The target is the DM2 domain-containing protein from *Tetrabaena socialis*, and the binder is an antibody Fv.

Target sequence: MRRSIWEQDTQCAISDQLADFLHISRGTRISRVAVTRLINEYIKARNLRDPQDRYKILPDKGLADLFGATTGVTFFNYQKFLTAHFLSRPTIFQSRTVDR

Starting antibody, heavy and light variable chains: VH: QVQLVESGPEMRKPGESLKISCKTSGYTFTDYYIAWVRQLPGKGLQWMGIIDPADSETRYHPSVQGHVTMSTDSSLTTAYLQWSSLKASDTGIYYCARGDGFQDFGPAMGSWGQGTLVTVSS VL: DIQLTQSPDSLAVSLGERATINCKSSQSLLNEDLELDALAWYQHKSGQPPKLLFFWAPGRNSGVSDRFSGSGSGTDFTLTIDNLQAEDVALYYCQHYLNFPFNFGQGTKLEIK

Computed backbone of the complex, before any changes:
Amino acid sequence: MRRSIWEQDTQCAISDQLADFLHISRGTRISRVAVTRLINEYIKARNLRDPQDRYKILPDKGLADLFGATTGVTFFNYQKFLTAHFLSRPTIFQSRTVDR
Amino acid sequence: QVQLVESGPEMRKPGESLKISCKTSGYTFTDYYIAWVRQLPGKGLQWMGIIDPADSETRYHPSVQGHVTMSTDSSLTTAYLQWSSLKASDTGIYYCARGDGFQDFGPAMGSWGQGTLVTVSS
Amino acid sequence: DIQLTQSPDSLAVSLGERATINCKSSQSLLNEDLELDALAWYQHKSGQPPKLLFFWAPGRNSGVSDRFSGSGSGTDFTLTIDNLQAEDVALYYCQHYLNFPFNFGQGTKLEIK
């Protein structure tokens, strides 16, 4: 049984732009949690955090193009910029995680 | 304009049934979950559970599991909390609230109903 | 289940001074996938619904005064109110949303000394 809404692994259709950004094949289905992990790895690898505010993101060109935003991007809010790239809505639960 | 408007105050005797409502507007009902939070006399806030209107999936706090039922009606953009048999200890204020999972607040509750007072006494 | 313990249960602070409220979790609230602590703070005044102050620990909700700040990580979190005003008299709650159930702390009553 799921303990949190963050344990869902619902695979979603994603935009071609997001698939290209992640370097995965177009048409690949992937969960929002997995995308978030890959985006956070990208941010870390390219040192895109503000050195004065660890929660603030300073997007490079690639990430800014993906988000459609260059300012006001934070770890608190960047999920809203990803929503347009998910072509089906992920649920907060998996209906098949209940067992007993 | 996100609004959650709860049904009015209720007075009941122990053993009676009750269904209270939370009418939402100003957003797409199935995009967000609805939480219920109560405050019993002399107590703090207690999270009671959540429901996802998109598929009716629910989770209850163990202290209310089997005692209350959460439901939704998407055509009316309304969430419900109901008891089949009220207890005097159910007296309190019941809030509905909206959370979004993956958006700005995560599961934190940024929009609240005004509260429904439920009084259960002999 | 994750339990939240606030301290103190109540406090009285003079106008213009700083109030500090602590919230301790029985286990880490870090969501490792999001790299954020799943903790919120609420203000609850009599006769009103609760008001969200902070989410993801220090994330400020729109309309919340700069006098308020949220801090901490892992298991230890703090709500700080600088330059205390009369309108800040309320109950304050932390809440986690890491794993079900999403328990609140027991609350802290803030009064003017």

Every structure and every verdict on binding here is computed from a modelled interface, and none has been measured.

## Light-chain position 97

The first mutant carries a light-chain mutation in CDR-L3, Y to R at position 97, counting residues sequentially along each chain. In the reference, here the starting antibody, Y97 only grazes W6 of the target. Scoring this mutation suggests essentially unchanged binding to the target, so the reference stays as it is. R97 sits at the margin of S4 and W6, and the whole pose shifts. Heavy-chain Y33 and D100 now reach I5, while heavy-chain F102 and light-chain N31 lose their contacts with W6. With so much moving at once, the contacts don't isolate what the arginine itself does.

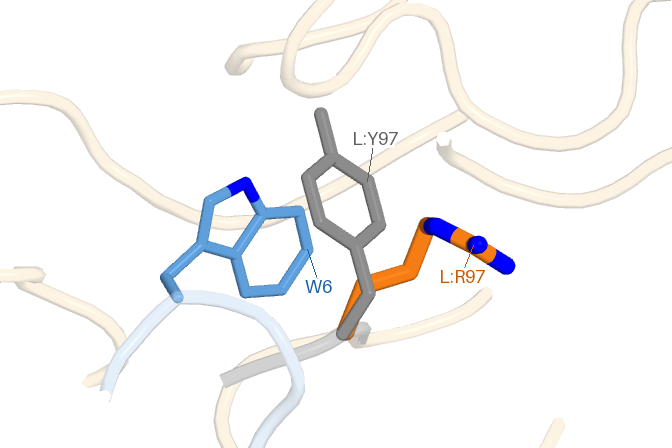
Light-chain Y to R at position 97, with the old side chain in gray, the new one in orange and target residue W6 in blue. Only one of the repeated predictions is pictured each time, with dashes for its possible hydrogen bonds; the description keeps to bonds found in a majority of the models.

## Heavy-chain position 31

The next mutation is D to R at position 31 of the heavy chain, in CDR-H1. D31 lies at the edge of the interface, with only marginal contact to R89 of the target. For binding to the target, the mutation is predicted to be beneficial, and the mutant becomes the new reference. R31 is no closer to R89 than the aspartate was. Elsewhere, heavy-chain Y33 gains contact with F93 and light-chain F102 with I5, while light-chain F100 loses its backbone hydrogen bond with R3. Charge alone would argue against placing an arginine near R89, so the local contacts don't explain the gain.

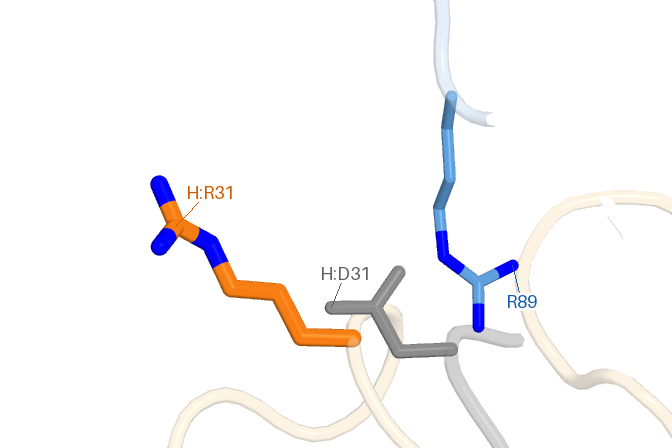
Heavy-chain D to R at position 31, shown with target residue R89.

## Light-chain positions 31 and 58

Two light-chain mutations come together: N to T at position 31 in CDR-L1, and P to M at position 58 in CDR-L2. N31 rests against W6, and P58 sits against Y55 and F76. A change is made to the binder at both places, and the predicted outcome is an improvement; both mutations are carried forward. T31 still contacts W6, and M58 still covers Y55 and F76. Light-chain E35 exchanges its salt bridge with R49 for one with K44, and light-chain D33 loses its backbone hydrogen bond to N40. Methionine's longer nonpolar side chain probably suits the two target aromatics, but this mutant can't say which mutation matters more.

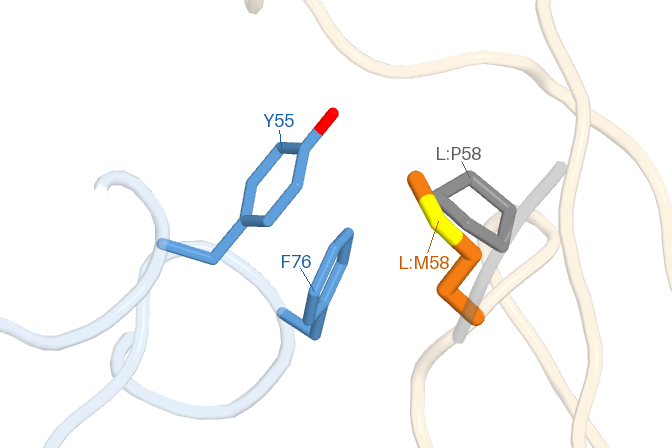
Light-chain P to M at position 58, shown with target residues Y55 and F76.

## Heavy-chain position 101

This mutant changes G to R at position 101 of the heavy chain, in CDR-H3. G101 has no side chain to offer and makes only slight contact with I92. Scoring the mutation suggests poorer binding to the target, and the reference is kept. R101 ends up close to R89, and two positive charges side by side probably repel each other. Two polar contacts also disappear: the hydrogen bond from heavy-chain Y33 to R89, and the salt bridge from light-chain E35 to K44.

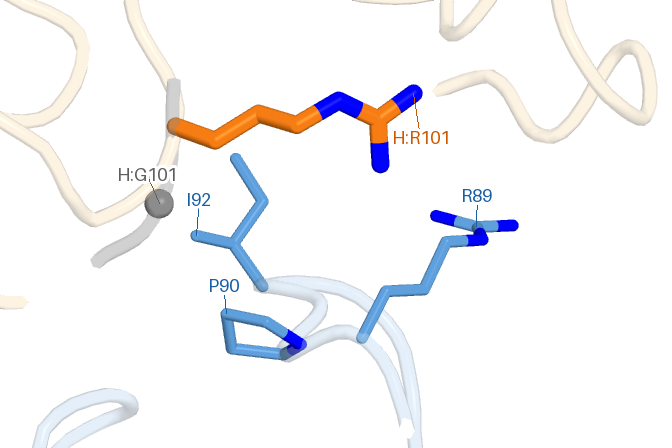
Heavy-chain G to R at position 101, shown with target residues R89, P90 and I92.

## Heavy-chain position 107 and light-chain position 31

Here heavy-chain P becomes W at position 107 in CDR-H3, and light-chain T becomes V at position 31 in CDR-L1. Both old residues lie against W6. For binding to the target, the pair is predicted to be roughly neutral, so neither mutation is kept. W107 spreads over I5, W6 and I92, and V31 holds its place on W6. Against that, heavy-chain Y33 gives up its contacts with I92, including a hydrogen bond to that residue's backbone, and light-chain E35 loses its salt bridge with K44. The larger aromatic surface may simply be paid for by these losses.

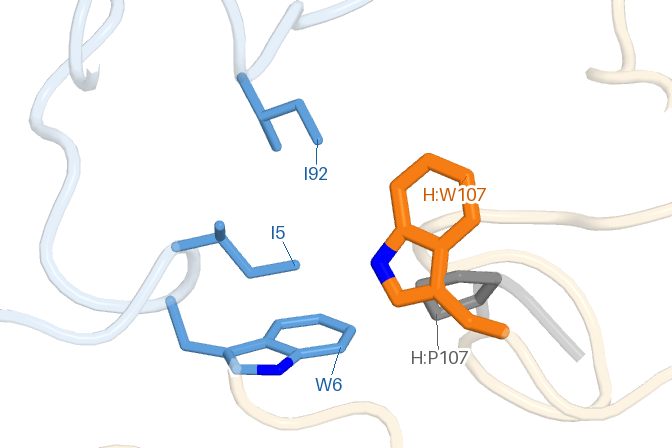
Heavy-chain P to W at position 107, shown with target residues I5, W6 and I92.

## Heavy-chain position 52 and light-chain position 97

Two mutations are combined again: heavy-chain D to L at position 52 in CDR-H2, and light-chain Y to V at position 97 in CDR-L3. D52 forms a salt bridge with R89 and also touches F93. Y97 now lies against W6 and makes a backbone hydrogen bond to it. A change is made to the binder at these two sites, and the predicted outcome is a steep decline; the reference stands. L52 keeps F93 but can't pair with the charge on R89. V97 keeps the backbone hydrogen bond and loses the side-chain contact with W6. The missing charge pair is a likely contributor, though the two mutations aren't separated.

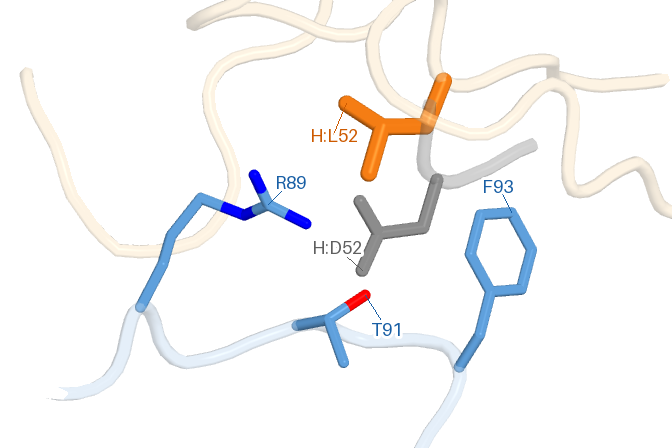
Heavy-chain D to L at position 52, shown with target residues R89, T91 and F93.

## Light-chain position 34, L to Y

This mutation is L to Y at position 34 of the light chain, in CDR-L1. L34 sits in the middle of the interface against W6, V33 and T36. Scoring it suggests better binding to the target, and the mutant becomes the new reference. Y34 keeps all three contacts and adds Q79. Heavy-chain F102 also picks up T91 and I92, and heavy-chain D104 now lies against K80. The likely reason is size: the larger aromatic side chain covers more of the target surface.

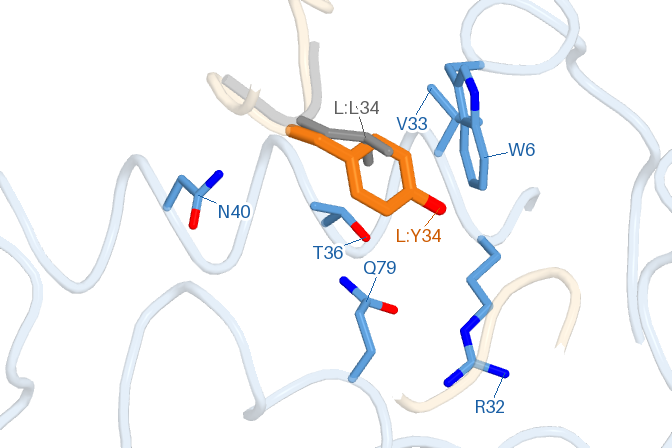
Light-chain L to Y at position 34, shown with target residues W6, R32, V33, T36, N40 and Q79.

## Light-chain position 98

The mutation is L to N at position 98 of the light chain, in CDR-L3. L98 touches S4 and shares a backbone-to-backbone hydrogen bond with I5. For binding to the target, the mutation is predicted to be about neutral, and L98 remains. N98 keeps both contacts and adds hydrogen bonds to S4, from its backbone and its side chain. Its neighbour, light-chain N99, loses a hydrogen bond to the backbone of I5. The new polar contacts and the lost one may roughly cancel.

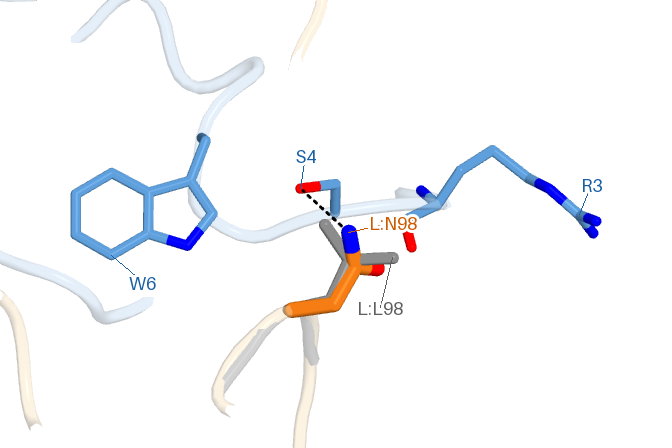
Light-chain L to N at position 98, shown with target residues R3, S4 and W6.

## Heavy-chain position 102, F to T

Here F becomes T at position 102 of the heavy chain, in CDR-H3. F102 reaches across W6, R32, P90, T91 and I92, one of the broadest sets of contacts in the interface. A change of this kind is made to the binder, and the predicted outcome is almost no change; the reference keeps its phenylalanine. T102 has only marginal contact with F76 and K80, and heavy-chain Y33 loses its hydrogen bond to R89. Heavy-chain F105 moves onto P90, which may compensate in part, but the contacts don't really explain so small an effect.

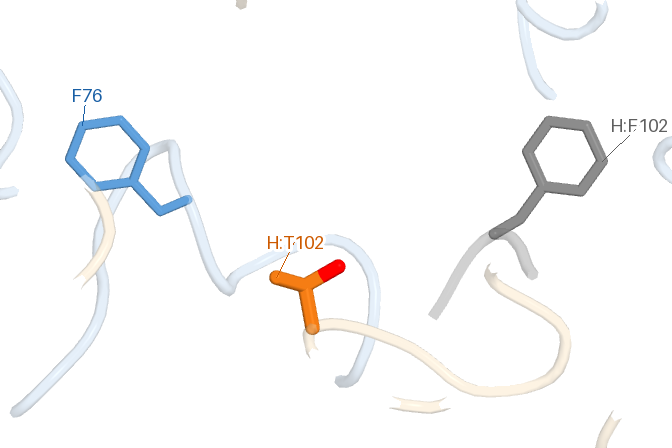
Heavy-chain F to T at position 102, with the old binder laid onto the new pose and target residue F76 shown.

## Light-chain positions 34 and 99

This mutant pairs two light-chain mutations: Y to T at position 34 in CDR-L1, and N to G at position 99 in CDR-L3. Y34 covers W6, V33, T36 and Q79. The side chain of N99 hydrogen-bonds to the backbone of R3 and I5, and the residue also touches S4. Scoring the pair suggests much poorer binding to the target, so neither is carried forward. T34 retains only T36, and G99 has little more than a glancing contact with I5. A small side chain in one place and none in the other probably leave the surface poorly covered, but the share of each is unknown.

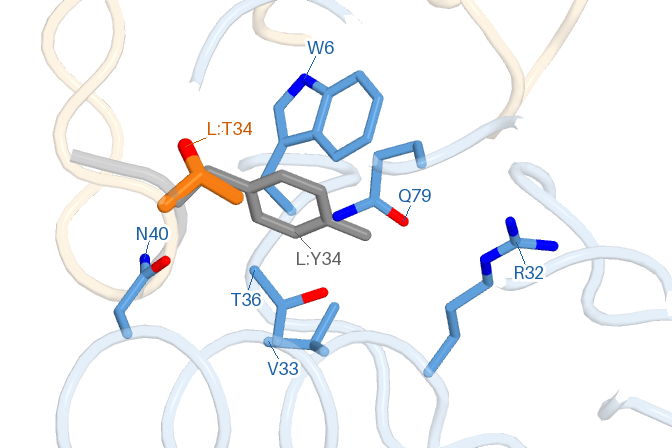
Light-chain Y to T at position 34, shown with target residues W6, R32, V33, T36, N40 and Q79.

## Heavy-chain position 102 and light-chain position 100

Heavy-chain F becomes P at position 102 in CDR-H3, together with light-chain F to L at position 100 in CDR-L3. F102 has the broad contacts already described, and F100 lies against I92 and F93. For binding to the target, the combination is predicted to be detrimental, and the reference is unchanged. P102 is left at the margin of Q79. L100 keeps F93, loses I92 and gains a backbone hydrogen bond to R2. Threonine at position 102 cost little by itself, so the loss of aromatic contact at position 100 may matter, though proline could bring a problem of its own.

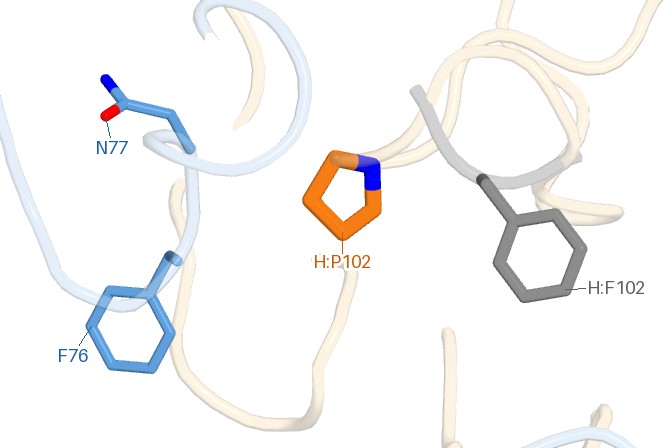
Heavy-chain F to P at position 102, with the old binder laid onto the new pose and target residues F76 and N77 shown.

## Heavy-chain position 30

The mutation is T to D at position 30 of the heavy chain, in CDR-H1. T30 sits at the rim, just within reach of R89. A change is made to the binder here, and the predicted outcome is nearly no change, so T30 stays. D30 carries a charge opposite to that of R89, yet it forms no salt bridge and remains at the same margin. It is probably too peripheral to count for much.

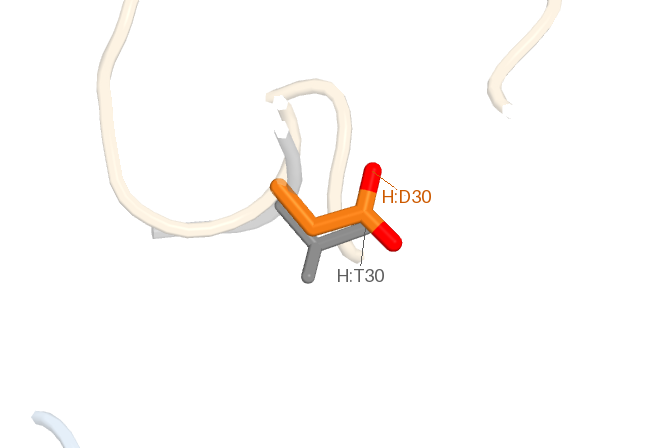
Heavy-chain T to D at position 30, with no target residue close enough to be drawn.

## Light-chain position 34, Y to F

This mutant changes Y to F at position 34 of the light chain, which removes only the hydroxyl group. Y34 contacts W6, V33, T36 and Q79. Scoring the mutation suggests much the same binding to the target, and the tyrosine is retained. F34 touches the same four residues. The aromatic ring, rather than the hydroxyl, therefore seems to be what is useful here.

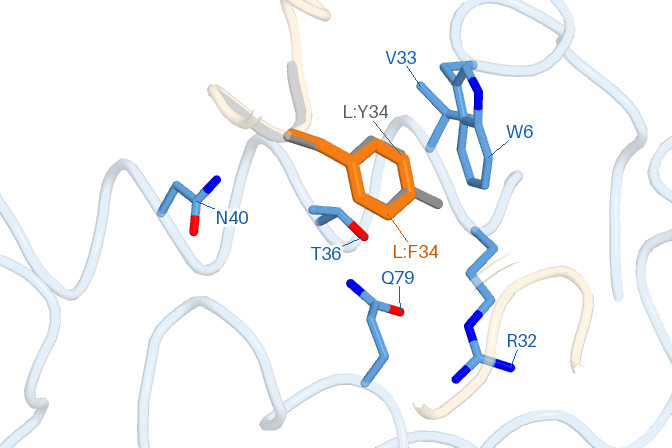
Light-chain Y to F at position 34, shown with target residues W6, R32, V33, T36, N40 and Q79.

## Light-chain position 33

The mutation is D to Q at position 33 of the light chain, in CDR-L1. D33 lies against V33 and R37 of the target, forms a salt bridge with R37 and makes a backbone hydrogen bond to N40. For binding to the target, the mutation is predicted to be close to neutral, and D33 stays. Q33 keeps both neighbours and replaces the salt bridge with a hydrogen bond to R37, while the one to N40 is gone. A polar side chain that can still engage R37 may be enough.

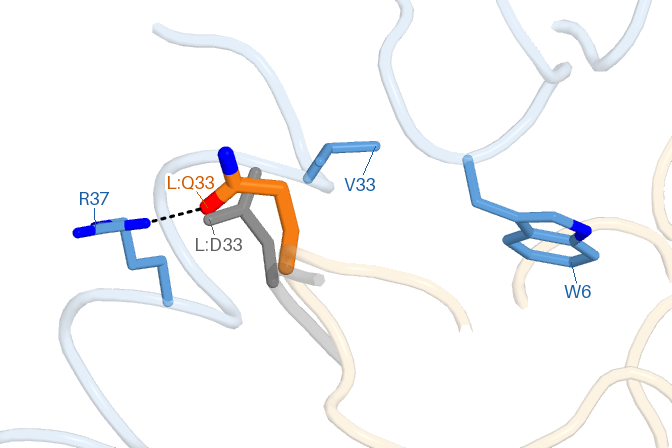
Light-chain D to Q at position 33, shown with target residues W6, V33 and R37.

## Light-chain position 36

Here L becomes F at position 36 of the light chain, in CDR-L1. L36 sits against F75 and F76. A change is made to the binder, and the predicted outcome is a large decline; L36 is kept. F36 still touches both phenylalanines and adds Y55, while light-chain D33 loses its side contact with R37. The added contact doesn't explain the result. The bulkier ring may fit poorly, but the contacts don't show it.

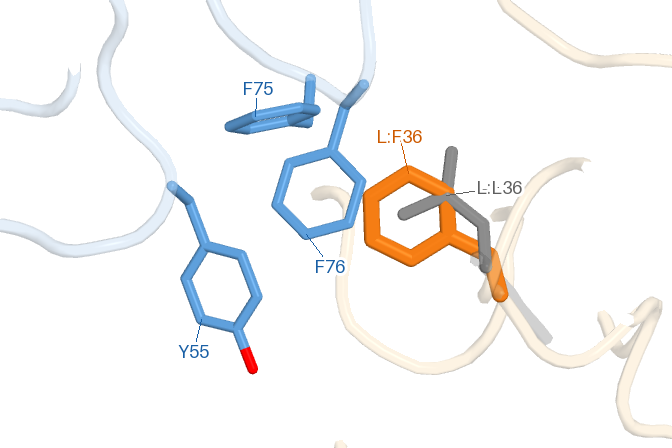
Light-chain L to F at position 36, shown with target residues Y55, F75 and F76.

## The best design

The best design overall carries four mutations: D to R at position 31 of the heavy chain, and N to T at 31, L to Y at 34 and P to M at 58 of the light chain. It is predicted to bind far better than the starting antibody.

Final antibody, heavy and light variable chains: VH: QVQLVESGPEMRKPGESLKISCKTSGYTFTRYYIAWVRQLPGKGLQWMGIIDPADSETRYHPSVQGHVTMSTDSSLTTAYLQWSSLKASDTGIYYCARGDGFQDFGPAMGSWGQGTLVTVSS VL: DIQLTQSPDSLAVSLGERATINCKSSQSLLTEDYELDALAWYQHKSGQPPKLLFFWAMGRNSGVSDRFSGSGSGTDFTLTIDNLQAEDVALYYCQHYLNFPFNFGQGTKLEIK

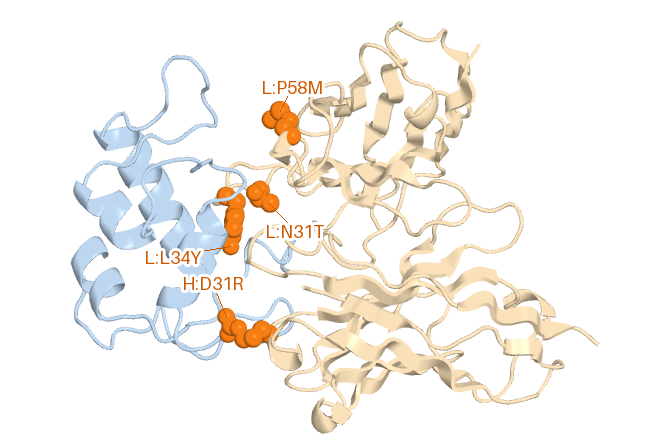
The whole final complex, with the target in pale blue, the binder in pale orange and the side chains that differ from the start as orange spheres.

## What this target wants from a binder

The predictions favor a broad, mostly nonpolar light-chain surface over W6 and the aromatic patch of Y55, F75 and F76. Light-chain position 34 is the clearest case: an aromatic side chain does best, tyrosine and phenylalanine score alike, and leucine is weaker. Threonine there fared badly, though only alongside the loss of N99. Position 36 favors leucine over phenylalanine, so larger is not always better. Methionine at 58 suits Y55 and F76, but its gain came together with threonine at 31.

The target is also rich in positive charge. Heavy-chain D52, facing R89, looks worth keeping, although its replacement was tried only with a second mutation. Light-chain position 33 needs a polar partner for R37, and glutamine serves about as well as aspartate. An arginine at heavy-chain 101, close to R89, is best avoided. Arginine at heavy-chain 31 is nevertheless favored, so proximity to R89 doesn't settle the matter alone.

Other positions are more tolerant. Light-chain 98 accepts leucine or asparagine, and heavy-chain 30 accepts threonine or aspartate. Heavy-chain 102 accepts threonine despite the many contacts phenylalanine makes, a reminder that a long contact list doesn't guarantee a large predicted contribution. Light-chain N99 and F100 are sensibly left alone, since both mutants that altered them scored worse, but each also carried a second mutation.